# Side-chain changes in a minibinder against a DUF2241 domain-containing protein

An arginine stood out on the helical binding site of the target, a DUF2241 domain-containing protein from Alphaproteobacteria. Its side chain offered a binder both a charged, hydrogen-bonding tip and a hydrocarbon stem to lie against.

Target sequence: MSQRAHTAHEMISGMSPEPMDGTYVFVTTTDTELATVLTENALALYRETEGISLIIPVSVAAEAGFAVDQPMRCITLNVYSALDGVGLTAAVATELAAVGIPCNMVAAYNHDHVFVPETLLERALASLQVLQSRAQQGC

Starting minibinder, 91 residues: GISESDIEVDFEKDEVTIEFENGGAEVTIEVERDGEYSSVDYVDFKDKDGNSYYAQIDVEYKYDKYDDDYYTDVTVYVVVNGKMKIFNFVN

A model of the two together, with the target as the first chain:
């Protein structure tokens, strides 16, 4: 069982970005019955004032009638990060921004996950590898 | 693949130009020489065999207290097929 990382240096040095299989879209609905059905296949659900927002596979979204014109890929940051750790999210978002990549992060209990446009997956992975390498060299 | 001989770095007064000979790509990064400075830029390119490269260039203009002078430190990270090589150039 891996020890949780607490410092930015520990988290960034160990994050080992890996792409998750599958393509996803961010959707929202005010239909609570539909949201309940979609939850079975959702990576995430958030209850907003405007409705229930979910991250679901493209195929599920298309079948349910949602637009699928902004497909996303998920990159898992393969480090066990502490919820009270500081700096990982900031470092990742800053790195991706510097190279023109939109960044949508989900902080889950075991790992942080980064969603990027499908067409930018390879650049995002490369950029995060650079960030990890720089931290490992003492930056 | 890529090696140091594929990368040319030209240090000029107010800029650094990095050329990747294996793909015919170049990046020019402005350097402000008013105190310490840092900048990042990137380029995507393909070689003649169709391999895709991502290159990120970190430029730092730093003070060296022992020489009482500034120097420019260029780090080039090149990723191809998920593997990364790091090259460093100093002027």
């Amino acid at each position: 069982m891996s020890q949780r990382a607490h410092t930015a240096h520990e988290m960034i040095s160990g994050m080992s970005p890996e792409p998750m299989d599958g393509t996803y879209v961010f959707v929202t609905t005010t239909d609570t019955e539909l949201a309940t059905v979609l939850t079975e296949n959702a990576l995430a659900l958030y209850r907003e004032t405007e409705g229930i927002s979910l991250i679901i596979p493209v195929s599920v979204a298309a079948e349910a009638g949602f637009a699928v014109d902004q497909p996303m890929r998920c990159i898992t940051l393969n480090v066990y990060s502490a919820l009270d750790g500081v700096g990982l999210t900031a470092a990742v978002a800053t790195e991706l921004a510097a190279v023109g990549i939109p960044c949508n992060m989900v902080a889950a209990y075991n790992h942080d996950h980064v969603f990027v446009p499908e067409t930018l997956l390879e650049r995002a992975l490369a950029s995060l590898q650079v960030l990890q390498s720089r931290a490992q060299q003492g930056c | 693949g890529i090696s140091e001989s594929d990368i040319e770095v030209d240090f000029e007064k107010d800029e650094v130009t990095i050329e990747f000979e294996n793909g015919g790509a170049e990046v020019t990064i402005e350097v402000e020489r008013d105190g310490e400075y840092s900048s990042v830029d990137y380029v995507d390119f393909k070689d003649k065999d169709g391999n895709s490269y991502y290159a990120q260039i970190d430029v730092e203009y730093k003070y060296d207290k022992y020489d009482d002078d500034y120097y420019t430190d260029v780090t080039v990270y090149v990723v191809v097929n998920g593997k990364m090589k790091i090259f460093n150039f100093v002027n």

All complexes described here were computed, and every binding outcome is a prediction drawn from them rather than a measurement.

In the starting model, the binder's β-strands faced the target's helices. Binder residues Y42, D44 and Y54 surrounded the arginine, R123. Binder Q56, Y77 and M84 converged on target V130, while binder V79 met target A126 and binder D58 paired with target R134.

## Step 1: D44E and Y54F

Together, D44E on strand 4 and Y54F on strand 5 left predicted affinity about the same, and the starting design was retained. The longer E44 kept the salt bridge to target R123 and also lay against that residue. F54 preserved the tyrosine's contacts with target R123 and A126 and added V99 and S127. This suggested that the hydroxyl was dispensable, although opposing effects of the two mutations could have cancelled.

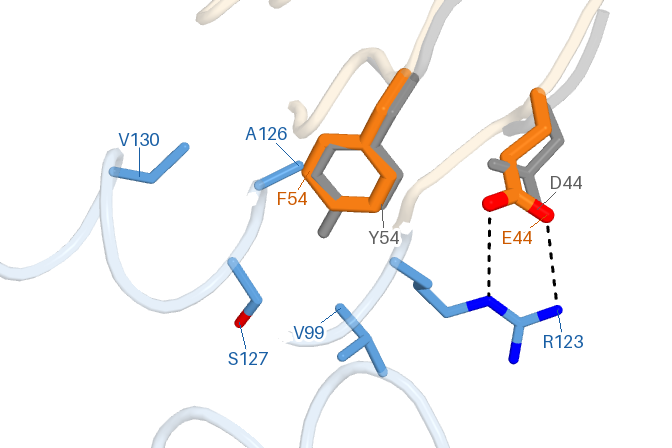
Y54F and D44E, with old side chains in gray, new ones in orange, and target V99, R123, A126, S127 and V130 in blue. These views use one predicted model apiece and draw its polar contacts as dashes; the text counts only contacts that most of the models share.

## Step 2: G82N

The loop mutation G82N was predicted to be harmless, but brought no gain and was not kept. Glycine had only grazed target Q129, whereas asparagine formed a hydrogen bond to it. Such a bond may do little more than replace bonds to water.

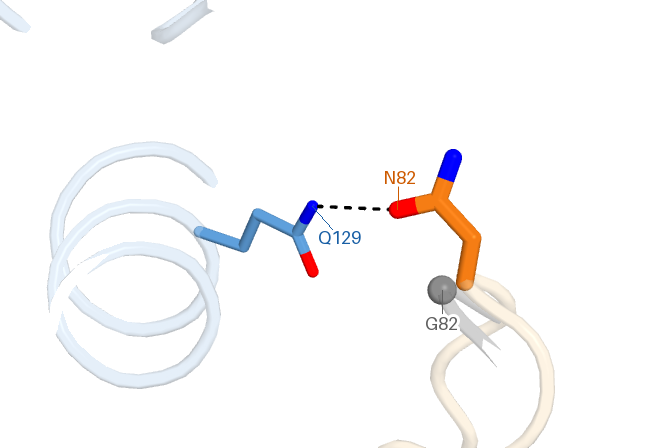
G82N beside target Q129.

## Step 3: D44A and D58L

Predicted affinity fell with D44A and D58L, and the pair was discarded. The aspartates, on strands 4 and 5, had formed salt bridges with target R123 and R134, respectively. Neither replacement can pair with a charge, but the variant could not be placed reliably on the target, and the loss could not be assigned to either mutation alone.

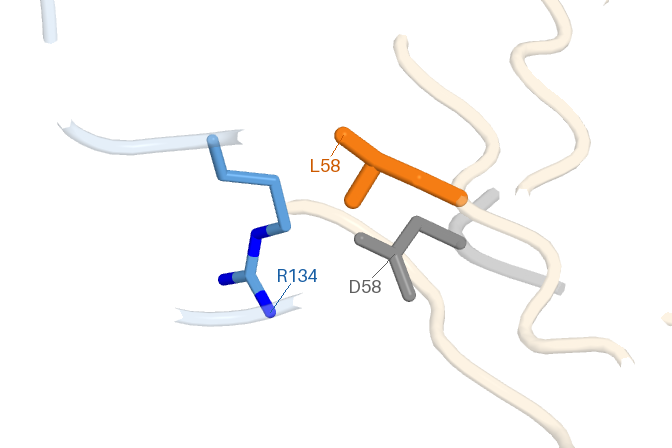
D58L beside target R134.

## Step 4: Y54V

Y54V was predicted to impair binding severely and was rejected. Tyrosine had rested against target R123 and A126, while the valine variant yielded no dependable bound structure. A short, β-branched side chain probably could not cover the surface that the ring had occupied.

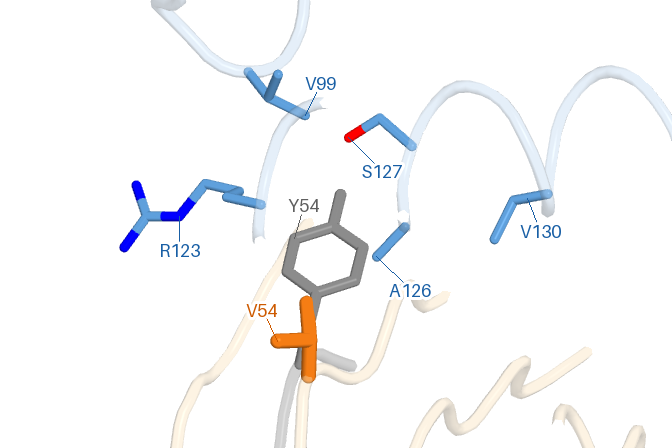
Y54V among target V99, R123, A126, S127 and V130.

## Step 5: Y54L

The predicted effect of Y54L was strongly negative, so tyrosine stayed. Leucine reaches farther than valine, yet the binding mode was again uncertain. Hydrophobicity alone seemed insufficient beside target R123 and A126, where a flat ring may fit better.

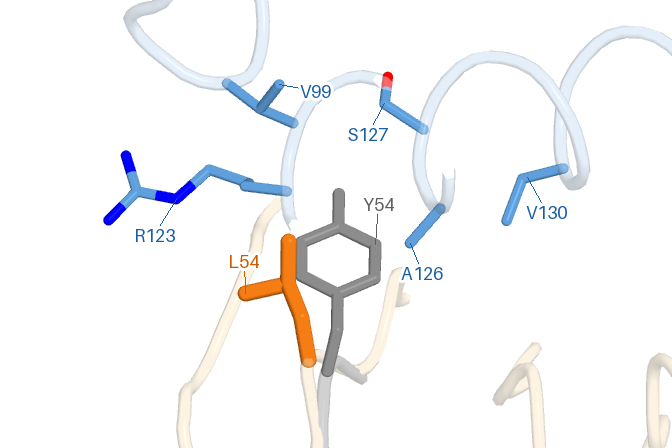
Y54L, overlaid on the earlier design's pose, with target V99, R123, A126, S127 and V130.

## Step 6: D58E

D58E made little difference to predicted binding and was not adopted. Glutamate retained the salt bridge to target R134 and added packing against it, but also brought its negative charge near target E95. The extra contact and the repulsion may have offset each other.

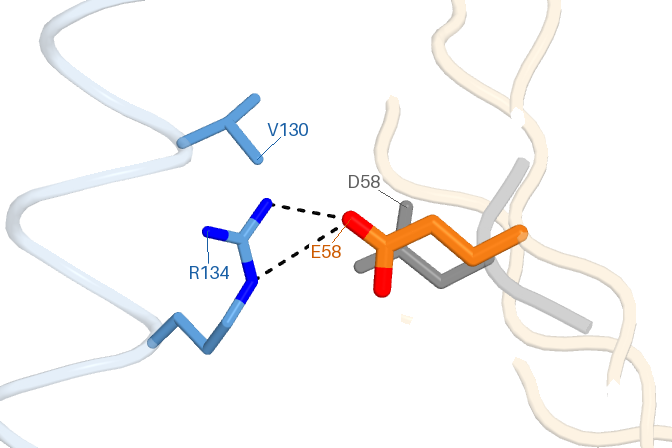
D58E with target V130 and R134.

## Step 7: T28V and S39D

The combination of T28V on strand 3 and S39D on strand 4 was predicted to be neutral, leaving the start as the best design so far. Neither position touched the target consistently, before or after mutation. Elsewhere, binder Y42 gained a hydrogen bond to the backbone of target V99, without evident benefit.

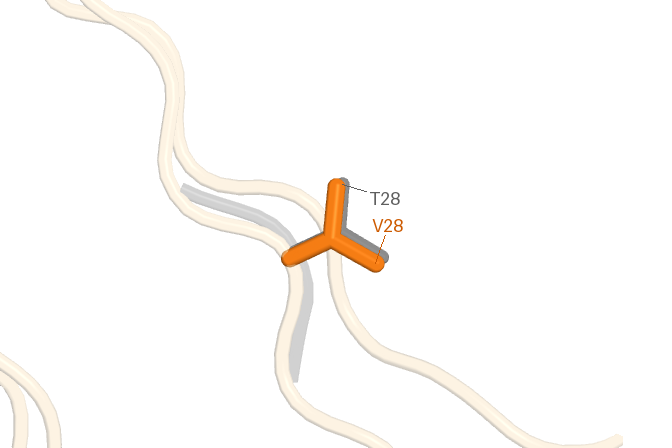
T28V, with no target residue near enough to be drawn.

## Step 8: V40M and M84I

Predicted affinity rose sharply with V40M and M84I, and this variant became the best design so far. On strand 4, V40 had made no lasting target contact, whereas M40 brushed A98 and V99. On strand 7, M84 had spread across target Q129, V130 and S133, whereas I84 settled on V130 alone.

Other binder residues gained contacts too: Y54 reached target V130, the G82 backbone hydrogen-bonded to Q129, and I86 lay against Q137. Isoleucine is less flexible than methionine and well suited to a strand, so it may have helped seat the sheet while M40 extended the nonpolar surface. Neither mutation was tested alone, so the credit belonged to the pair.

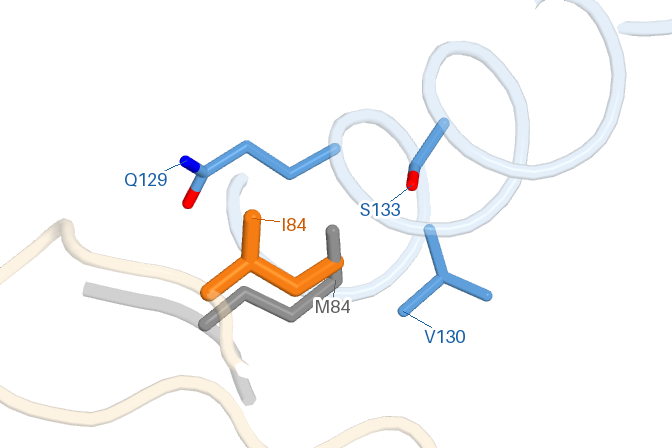
M84I with target Q129, V130 and S133.

## Step 9: I86V

I86V, on strand 7, was predicted to be harmless and no more, so isoleucine was kept. The shorter valine gave up the packing against target Q137 and only skimmed S133, while binder Y77 gained contact with S133. The lost contact appeared to be either minor or compensated.

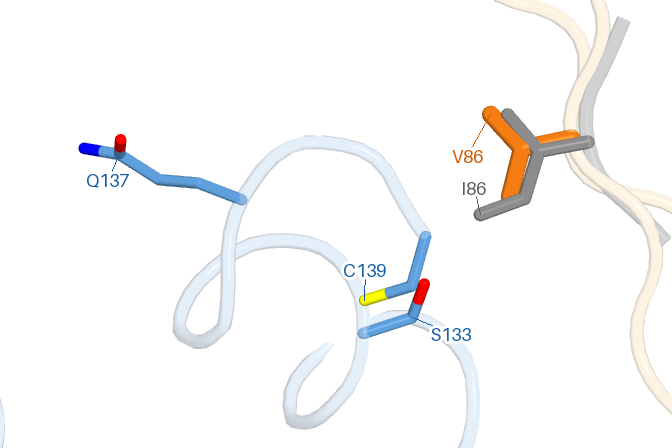
I86V with target S133, Q137 and C139.

## Step 10: I84H

I84H was predicted to be very harmful and was dropped. Histidine abandoned the isoleucine's contact with target V130, instead touching and hydrogen-bonding to S133. Binder Y42 also lost its packing against target R123, and the G82 backbone lost its bond to Q129. A new polar contact was apparently a poor exchange for a nonpolar fit on V130 and the interactions that accompanied it.

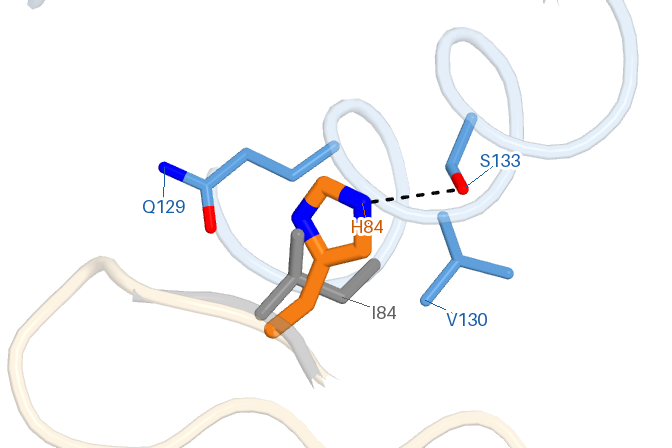
I84H with target Q129, V130 and S133.

## Step 11: Y54R

With Y54R, predicted affinity fell steeply, and the mutation was rejected. In the best design so far, Y54 had covered target R123, A126, S127 and V130; with arginine, no trustworthy complex emerged. Removing the ring and introducing a positive charge near target R123 were both plausible causes.

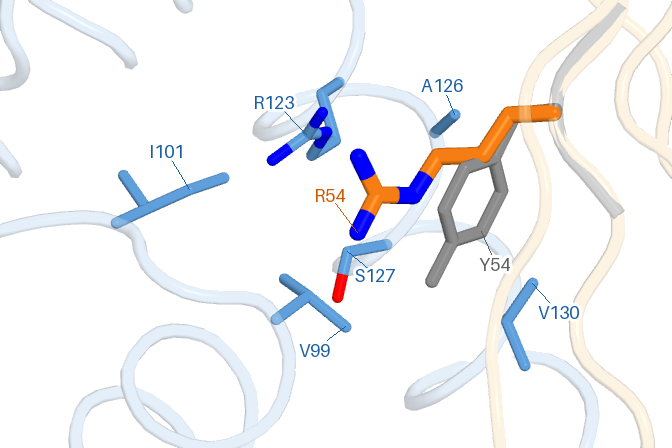
Y54R, overlaid on the earlier design's pose, with target V99, I101, R123, A126, S127 and V130.

## Step 12: D44E

On its own, D44E was predicted to improve binding, and it was carried forward. Aspartate had offered target R123 only a salt bridge, whereas glutamate, longer by a methylene group, kept the bridge and also packed against the arginine. That added contact probably explained the gain. The same mutation had been part of a neutral pair in step 1, but that variant included Y54F and lacked M40 and I84, so either difference could have mattered.

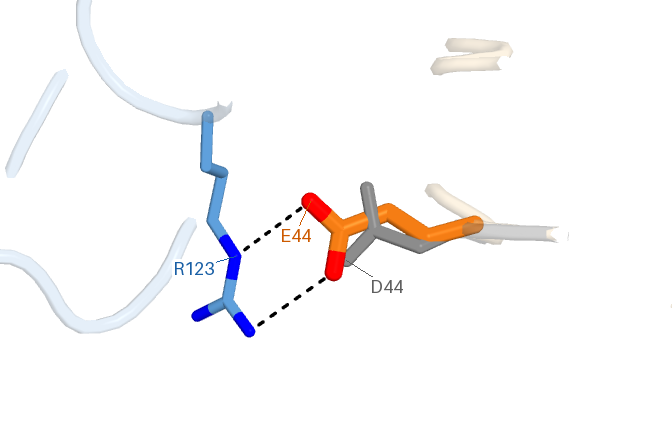
D44E beside target R123.

## Step 13: I86N

I86N had no appreciable predicted effect and was set aside. Where isoleucine had leaned on target Q137, asparagine made only glancing contact with S133 and Q137. Tolerance of a polar amide as well as valine suggested a peripheral position.

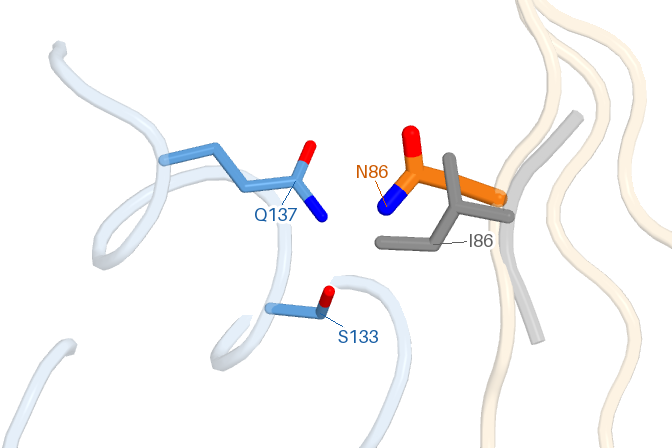
I86N with target S133 and Q137.

## Step 14: I86T

Predicted affinity held steady with I86T, and I86 remained. Threonine replaced the packing against target Q137 with a hydrogen bond, and binder Y42 gained a bond to the backbone of target V99. As in step 2, additional hydrogen bonding did not translate into a predicted advantage.

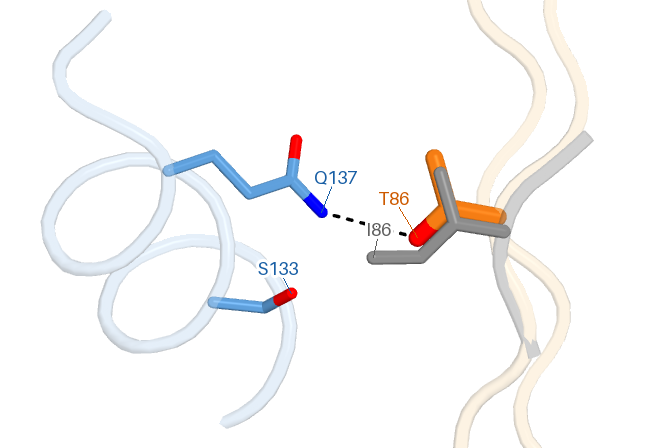
I86T with target S133 and Q137.

## Step 15: D58Y

The predicted effect of D58Y was positive, and the variant became the best design so far. Tyrosine traded the salt bridge with target R134 for packing against the same residue. An aromatic ring suits arginine's stem and flat guanidinium group, and, unlike the glutamate of step 6, it brings no negative charge toward target E95.

Changes elsewhere may also have contributed. Binder M40 now rested on target A98 and binder Y42 bonded to the V99 backbone, although binder Y54 lost contact with V130.

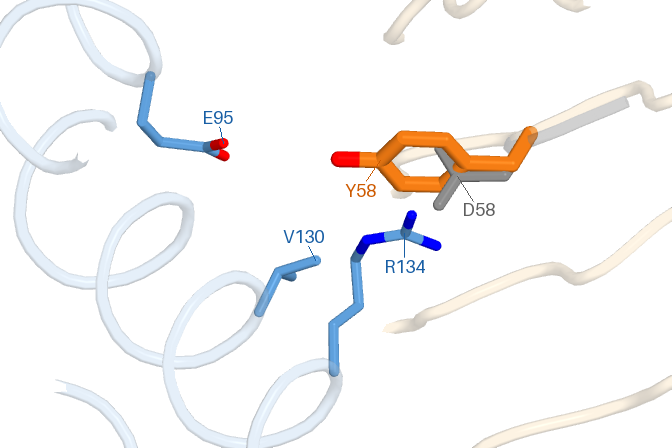
D58Y with target E95, V130 and R134.

## Step 16: Q56F and V79L

Q56F on strand 5 and V79L on strand 6 were together predicted to impair binding greatly, and neither was kept. Q56 had hydrogen-bonded to target E95 and S127 while touching V130. Phenylalanine lost those bonds and lay against V99, A126, S127 and V130. L79 kept the valine's contact with target A126 and added Q129.

Binder Y54 gained contact with target E122, and Y58 a hydrogen bond to E95. However, binder Y42 lost its bonds to R123 and the V99 backbone, and E44 no longer packed against R123. The added bulk may have disturbed this polar network, though the share of each mutation was unresolved.

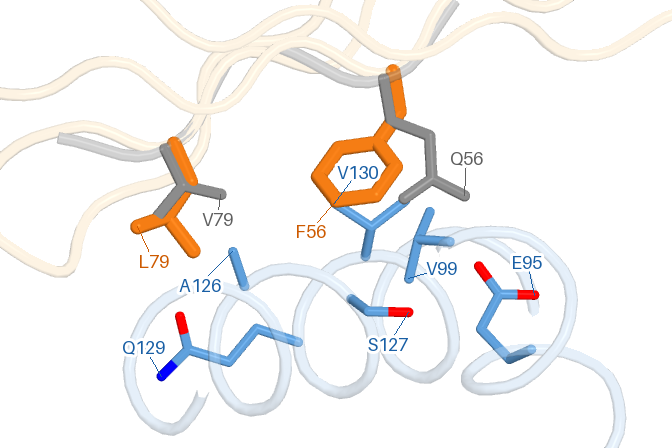
Q56F and V79L with target E95, V99, A126, S127, Q129 and V130.

## Step 17: Y54M

Y54M was predicted to be highly detrimental and was discarded. Tyrosine had contacted target R123, A126 and S127, whereas the methionine variant had no well-defined position on the target. Even a long, adaptable nonpolar chain seemed unable to stand in for the ring.

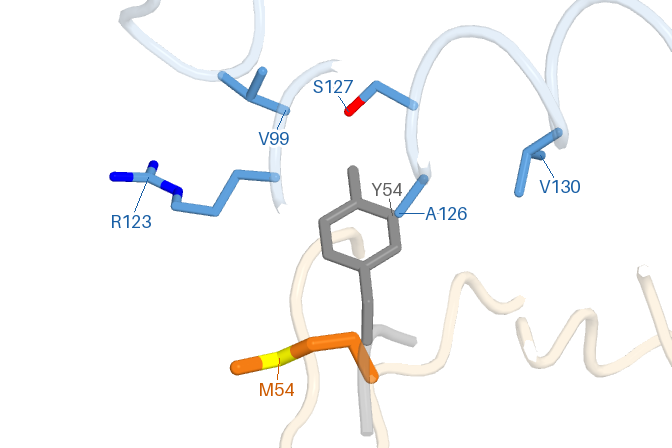
Y54M among target V99, R123, A126, S127 and V130.

## Step 18: Y77Q

Y77Q, on strand 6, caused a large fall in predicted affinity and was rejected. Tyrosine had lain across target V130 and R134 and hydrogen-bonded to Q137. The glutamine complex was too uncertain for its contacts to be interpreted. Because glutamine can still form hydrogen bonds, the ring's breadth and reach were the likelier losses.

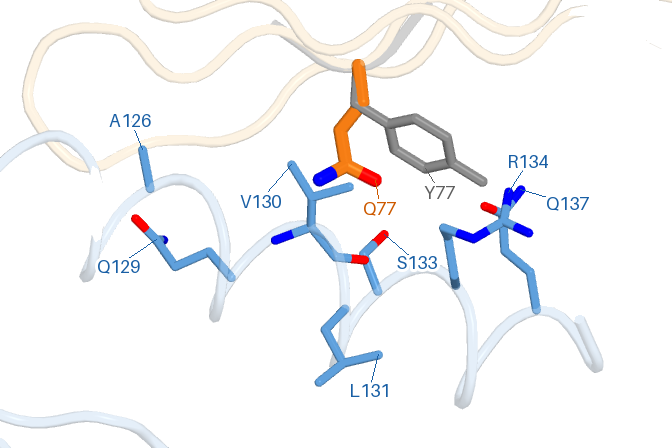
Y77Q, overlaid on the earlier design's pose, with target A126, Q129, V130, L131, S133, R134 and Q137.

## The final design and what the target favored

The best design overall came from step 15. It carried V40M, D44E, D58Y and M84I and was predicted to bind far better than the start, with a confidently modelled interface.

Final sequence: GISESDIEVDFEKDEVTIEFENGGAEVTIEVERDGEYSSMDYVEFKDKDGNSYYAQIYVEYKYDKYDDDYYTDVTVYVVVNGKIKIFNFVN

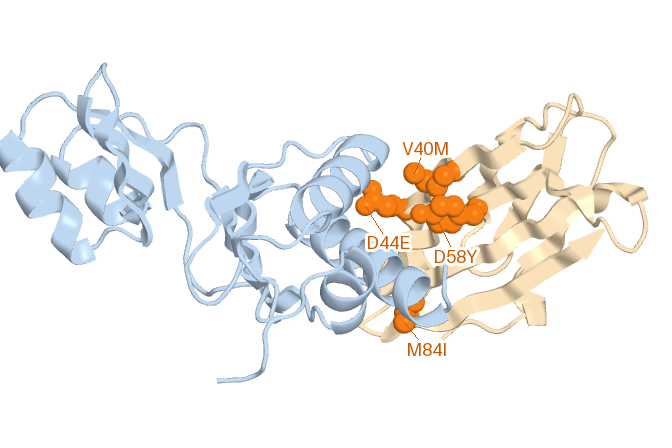
The whole final complex, with the target in pale blue, the binder in pale orange and side chains that differ from the start as orange spheres.

The predictions favored aromatic rings against the target's arginines. Around R123, these were binder Y42 and Y54, supported by a glutamate at position 44 that supplied both charge and packing. Y42 was never varied, while position 54 tolerated only phenylalanine among the replacements tried, and that was tested alongside D44E. Around target R134, tyrosine was preferred to aspartate at binder position 58 and strongly preferred to glutamine at 77.

Between the arginines, the models favored nonpolar contact from binder I84 to target V130, with Q56 hydrogen-bonding to target E95 and S127 and the compact V79 against A126. Binder M40, introduced together with I84, extended the interface to target A98. Binder position 86 accepted nonpolar and polar side chains alike, and the mutations tried at 28, 39 and 82 made little difference.

The predictions argued against removing the ring at binder position 54 or 77, placing histidine at 84, combining alanine at 44 with leucine at 58, or enlarging 56 and 79 together with hydrophobic side chains. Extra hydrogen bonds at the rim of the site brought no predicted benefit by themselves.